# Side-chain variation in a minibinder against a Campylobacterota IDEAL domain-containing protein

The starting design was an 87-residue helical minibinder, with its first helix laid along a helical surface of an IDEAL domain-containing protein from Campylobacterota. All structures and outcomes described here were computed, and none was measured experimentally.

Target sequence: MDASSKSYIETVSKHCYSQLTYYQFNTSTLKVSEQYRAGRLSALKYVSELTFKYLQEEKRLREEFRQKLIEQMKLHTALQDGEYKNGLYDGLNEMLNVKA

Starting binder sequence: NRKELKKELSTLKVKLYLLLIQLATLLDFLGQVMNAAEIAAKTGDPEAIDKVEGFDAKGYTKHLKETGKEIPKTIKEIIEVKKKLNN

Structure prediction before any mutation:
Amino acid sequence: MDASSKSYIETVSKHCYSQLTYYQFNTSTLKVSEQYRAGRLSALKYVSELTFKYLQEEKRLREEFRQKLIEQMKLHTALQDGEYKNGLYDGLNEMLNVKA
Amino acid sequence: NRKELKKELSTLKVKLYLLLIQLATLLDFLGQVMNAAEIAAKTGDPEAIDKVEGFDAKGYTKHLKETGKEIPKTIKEIIEVKKKLNN
């Protein structure tokens, strides 16, 4: 396993769980709609499951992991524009932009 | 077989690592809420009050308990796999 790729996935996992806790248990996010919050949580739950999967693999994890997130955005392009889609895309993009 | 047991052990160690990260983020979040409660009591700061009043204590407590149950369960599974590898 590439140590740089493992360190990247671990960093993403830490950010992801921090954001999951924030959106799940902090109702002060009432400044955003419930649909936006639901979109954020959906993205973050997917990312958390993906980090678990990729931490067990021995291949070039960083590039494959990032492509899976981009693939999710492509798969959801048909979603109706609105707060749920905005939350979903913001969640996925924030994880893509995590520095490691 | 030994190869399957080693793979299972690796999976359980990753699971435990991620559970410990979850616990750490939960405890850090609670610390932020407790700090906000202190600020709210001392100053009446509206942002601090908002954070305390918006805190989902019931949902948080349930999730913390679930995480707390999964950690010792996962440790027990690791120990059992290690015993099988030594036999």

On binder helix 1, Val14 and Leu18 rested against target Phe52 and Leu55, while Ile21, Gln22 and Thr25 gathered around target Tyr17. Target Phe25 was surrounded by binder Leu26, Phe29, Asp56, Tyr60 and His63. Backbone hydrogen bonds joined binder Gly54 to target Thr27 and binder Asp56 to target Phe25. Each mutation was made in the binder and judged against the current lead, initially this design.

1. Leucine in place of Val14, on helix 1, scored below the current lead. Valine had met target Phe52 and Leu55, whereas the mutant could not be placed reliably on the target. Since leucine is also hydrophobic, its extra bulk was the likelier difficulty.

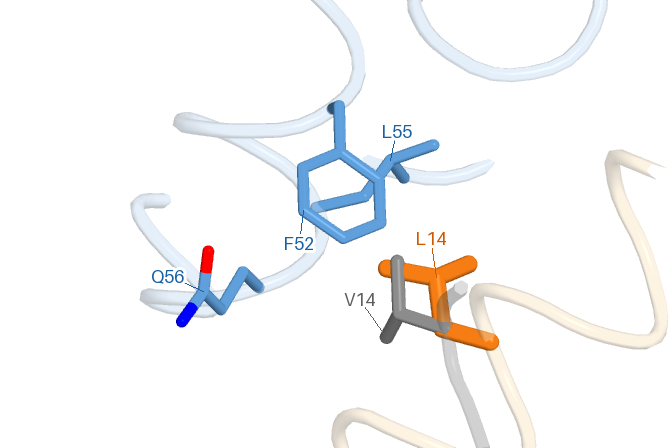
Leucine (orange) in place of binder Val14 (gray), with target Phe52, Leu55 and Gln56 in blue. The close-ups each come from a single predicted structure, whose polar contacts are dashed; the text follows the consensus of the predictions, so the two can differ.

2. With alanine in place of Ile21, also on helix 1, the design ranked lower. Isoleucine had lain against target Lys14 and Tyr17, and no dependable arrangement of the complex emerged without it. A methyl group probably covered too little of that surface.

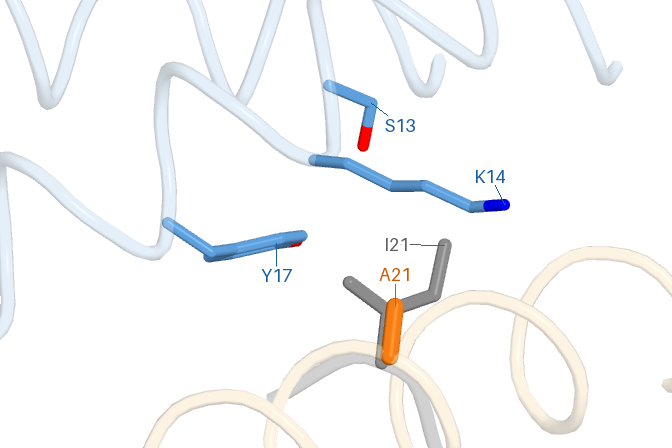
Alanine in place of Ile21, beside target Ser13, Lys14 and Tyr17.

3. Histidine in place of Tyr60, on helix 3, ranked lower. Tyrosine had helped enclose target Phe25, and a smaller, more polar ring may have been a poorer partner for that phenyl group. The mutant's position was too uncertain to confirm this.

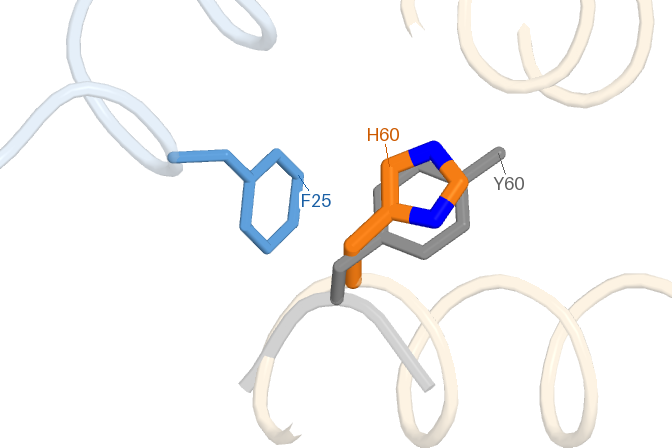
Histidine in place of Tyr60, with target Phe25.

4. The mutant carrying leucine in place of Ile21 scored about level with the current lead and was not kept. Leucine preserved the contacts with target Lys14 and Tyr17 and also reached Ser13. At this size, the branching of the hydrophobic side chain seemed to matter little.

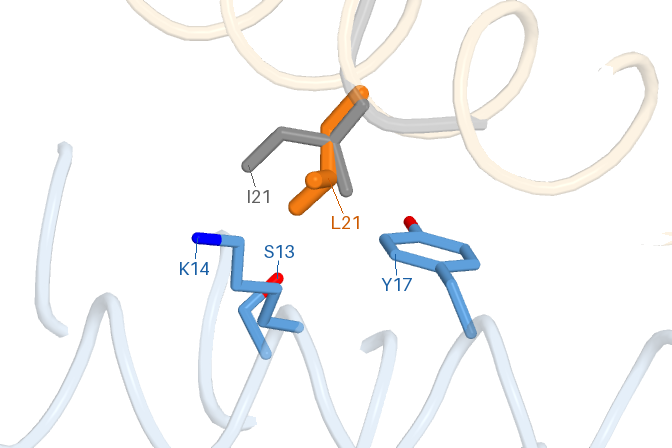
Leucine in place of Ile21, near target Ser13, Lys14 and Tyr17.

5. Glutamate in place of Gly59, on helix 3, scored below the current lead. Glycine had only grazed target Phe25, and the mutant had no well-defined docking. A charged side chain may have been hard to accommodate so near the aromatic ring.

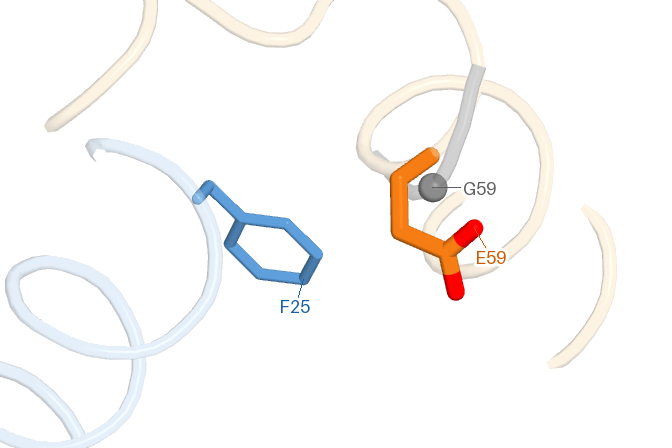
Glutamate in place of Gly59, with target Phe25.

6. Asparagine in place of Val14 ranked lower. No trustworthy complex was predicted, but a polar amide would plausibly suit target Phe52 and Leu55 less well than valine had, since their side chains offer it no hydrogen-bond partner.

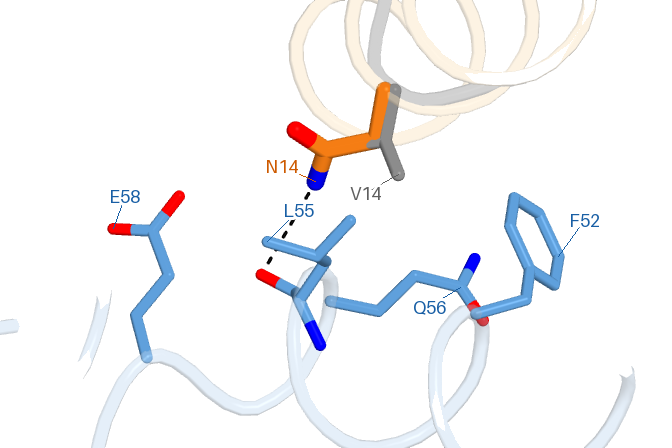
Asparagine in place of Val14, near target Phe52, Leu55, Gln56 and Glu58.

7. With glycine in place of Phe29, on helix 1, the mutant scored below the current lead. The ring had spanned target Thr21, Phe25 and Asn26, and its removal left the binder's placement unresolved. Both lost packing and a more flexible helix could have contributed.

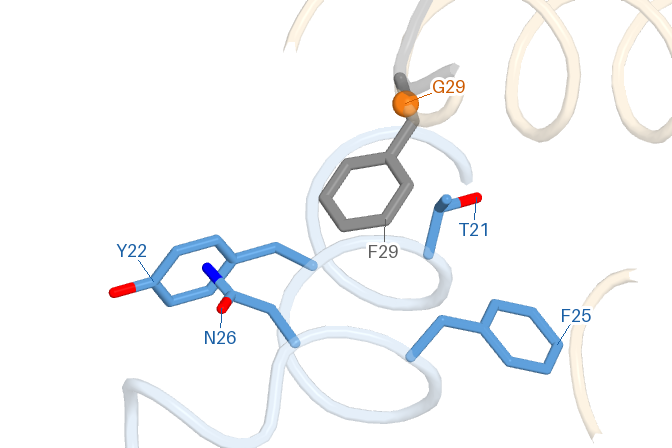
Glycine in place of Phe29, overlaid on the earlier design's pose, with target Thr21, Tyr22, Phe25 and Asn26.

8. Leucine in place of Tyr60 left the ranking essentially unchanged, and tyrosine was retained. Leucine sat against target Phe25 as tyrosine had. Together with the histidine result, this suggested that nonpolar surface mattered more here than aromaticity.

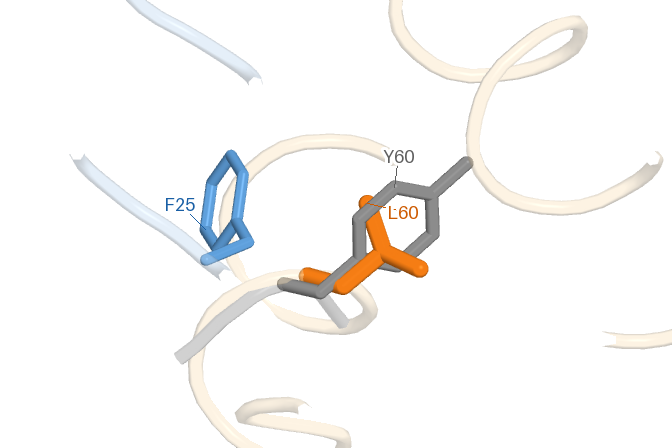
Leucine in place of Tyr60, beside target Phe25.

9. Valine in place of Glu53, on helix 2, ranked about equal to the current lead and was set aside. Glutamate had made no consistent contact, and valine merely brushed target Ser28, as might be expected of a peripheral position.

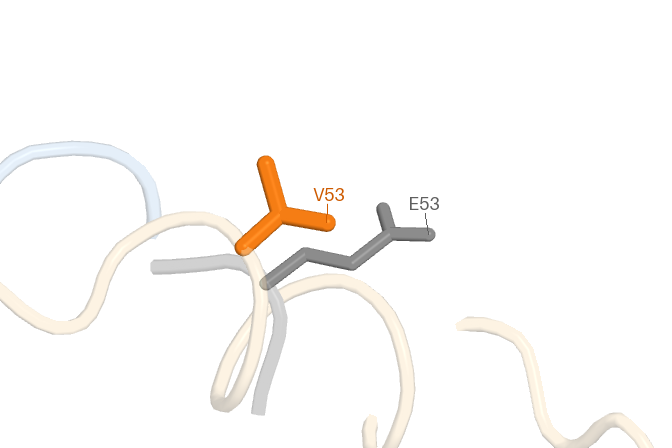
Valine in place of Glu53, with no target residue near enough to be drawn.

10. The mutant with methionine in place of Gly59 ranked lower. Where glycine had lightly touched target Phe25, no reliable contacts could now be assigned. Methionine is uncharged, so crowding offered an explanation common to it and glutamate.

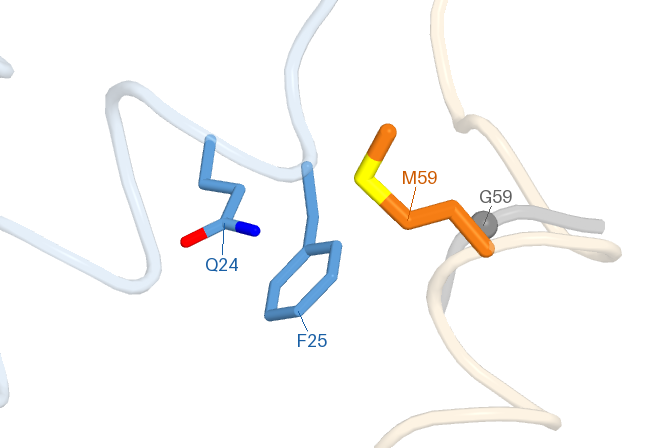
Methionine in place of Gly59, with target Gln24 and Phe25.

11. Arginine in place of Val14 scored below the current lead. Valine's fit against target Phe52 and Leu55 gave way to an ill-defined complex. A long, charged side chain was presumably unsuited to a nonpolar site where even leucine had fared poorly.

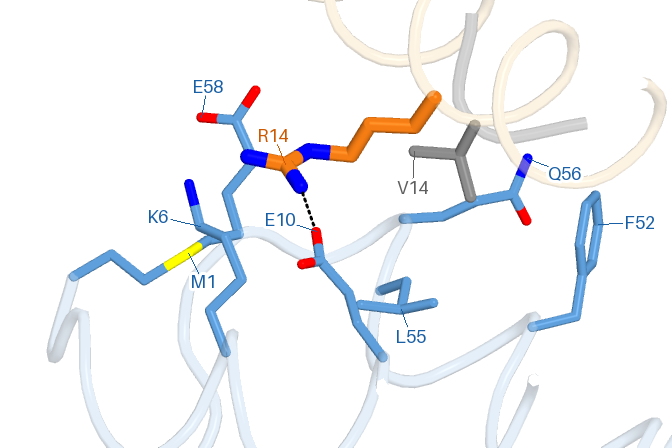
Arginine in place of Val14, with target residues including Glu10, Phe52, Leu55 and Gln56.

12. Phenylalanine in place of Lys51, on helix 2, ranked higher, and this mutant became the current lead. Lysine had no lasting contact with the target, whereas the new ring settled against target Tyr22 and Asn26. The gain probably came from extending the packed surface to an additional aromatic partner.

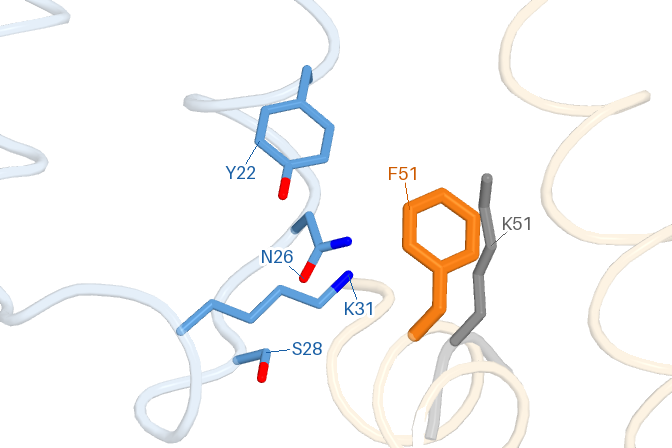
Phenylalanine in place of Lys51, near target Tyr22, Asn26, Ser28 and Lys31.

13. Alanine in place of Val14 scored above the current lead and was carried forward with Phe51. Alanine still met target Phe52 and Leu55 and added Gln56. Nearby, binder Ser10 gained a hydrogen bond to the backbone of target Gln56, and binder Tyr17 reached target Leu55. The smaller side chain may have let the helices approach more closely, consistent with the lower ranks of all three larger replacements.

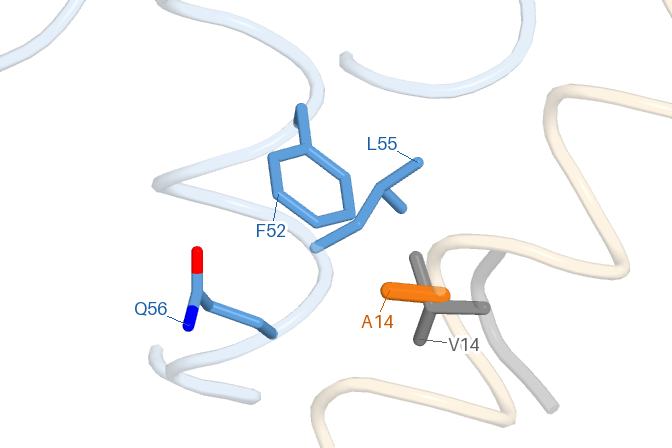
Alanine in place of Val14, with target Phe52, Leu55 and Gln56.

14. With aspartate in place of Gly54, on helix 2, the design ranked far lower. Aspartate touched and hydrogen-bonded to target Ser28, but the backbone hydrogen bond to target Thr27 disappeared. Binder Phe51 also lost target Tyr22, and binder Asp50 lost target Thr29. Contacts gained by binder Thr25 and Phe29, with target Thr21 and Asn26 respectively, did not compensate. A side chain here probably prevented the two backbones from pairing closely.

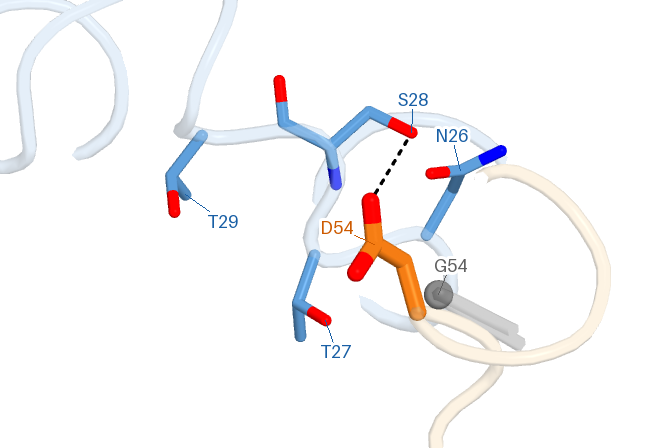
Aspartate in place of Gly54, beside target Asn26, Thr27, Ser28 and Thr29.

15. Tyrosine in place of Gly59 scored far below the current lead. Glycine's glancing contact with target Phe25 was again exchanged for an uncertain placement. Charged, flexible nonpolar and aromatic replacements had now all ranked lower, which pointed to a lack of room.

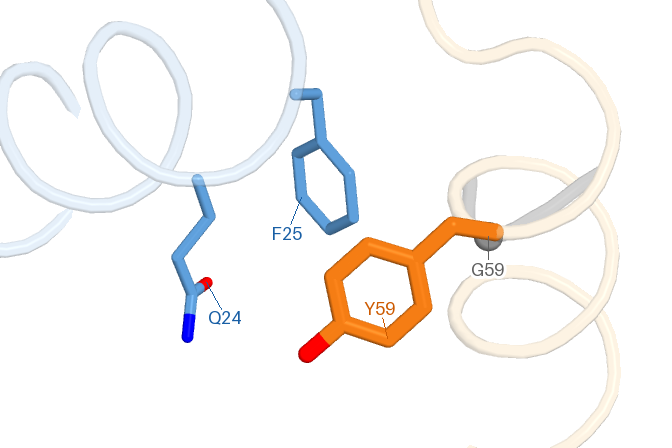
Tyrosine in place of Gly59, near target Gln24 and Phe25.

16. Alanine in place of Ile21, now in the presence of Ala14 and Phe51, ranked far lower. Isoleucine had covered target Ser13, Lys14 and Tyr17, while alanine scarcely reached the last of these. Helix 1 gained other contacts with target Glu10, Tyr17 and Thr21, but binder Phe51 parted from target Tyr22. Hydrophobic bulk at this position appeared to help seat the whole interface.

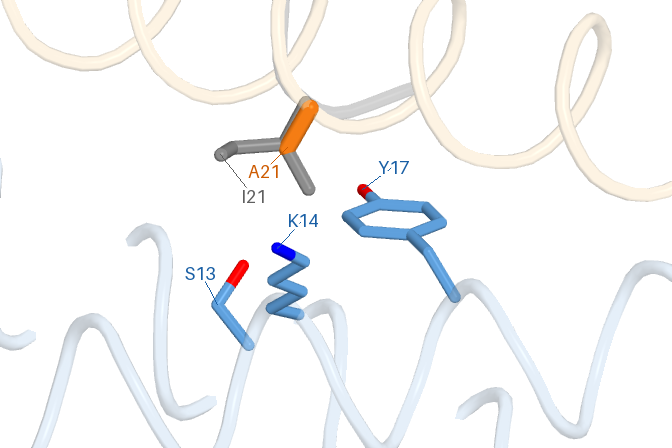
Alanine in place of Ile21, with target Ser13, Lys14 and Tyr17.

17. The mutant with alanine in place of Thr25, on helix 1, scored far above the current lead and replaced it. Threonine had contacted target Tyr17 and Ser18, and alanine kept only Tyr17. On helix 2, binder Glu47 gained a salt bridge with target Lys31, while binder Asp50 left target Thr29 and hydrogen-bonded to target Ser28. The local contacts alone did not explain so large a gain. Alanine favors helices more than threonine does, and its smaller size may have allowed the binder to settle differently.

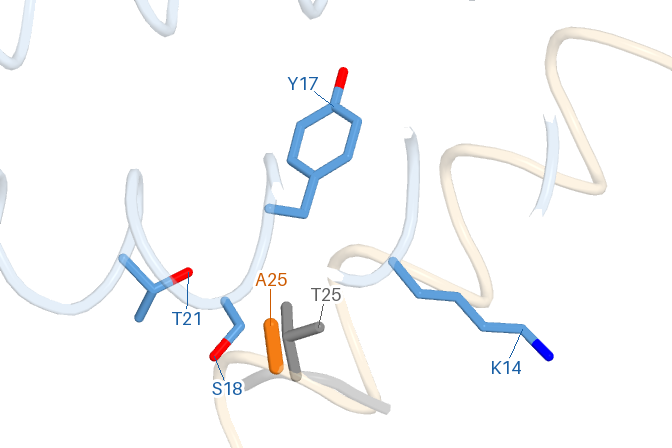
Alanine in place of Thr25, near target Lys14, Tyr17, Ser18 and Thr21.

The best design overall combined alanine in place of Val14, alanine in place of Thr25 and phenylalanine in place of Lys51. It ranked far higher than the starting design, and its interface was predicted with confidence.

Final binder sequence: NRKELKKELSTLKAKLYLLLIQLAALLDFLGQVMNAAEIAAKTGDPEAIDFVEGFDAKGYTKHLKETGKEIPKTIKEIIEVKKKLNN

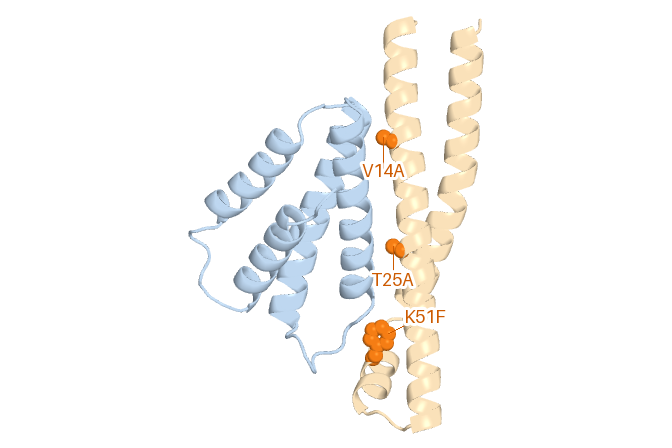
The whole final complex, with the target in pale blue, the binder in pale orange and the side chains that differ from the start as orange spheres.

Against this target, the predictions favored a first helix that mixed small and large nonpolar side chains. Alanine was preferred at binder position 14, facing target Phe52 and Leu55, and at position 25, facing target Tyr17. Between them, position 21 called for the bulk of isoleucine or leucine. Around target Phe25, the favored partners were phenylalanine at binder position 29 and tyrosine or leucine at 60, while phenylalanine at 51 engaged target Tyr22. Along the target's loop, the best design kept the backbone pairing of binder Gly54 and added polar contacts from Glu47 and Asp50, although these acidic residues were never varied.

The predictions disfavored larger or polar residues at binder position 14, truncation at 21 or 29, histidine at 60, and every replacement tried for Gly54 or Gly59. They favored keeping side chains small where the two chains seemed to approach closely, and supplying hydrophobic bulk where the target's aromatic rings were within reach.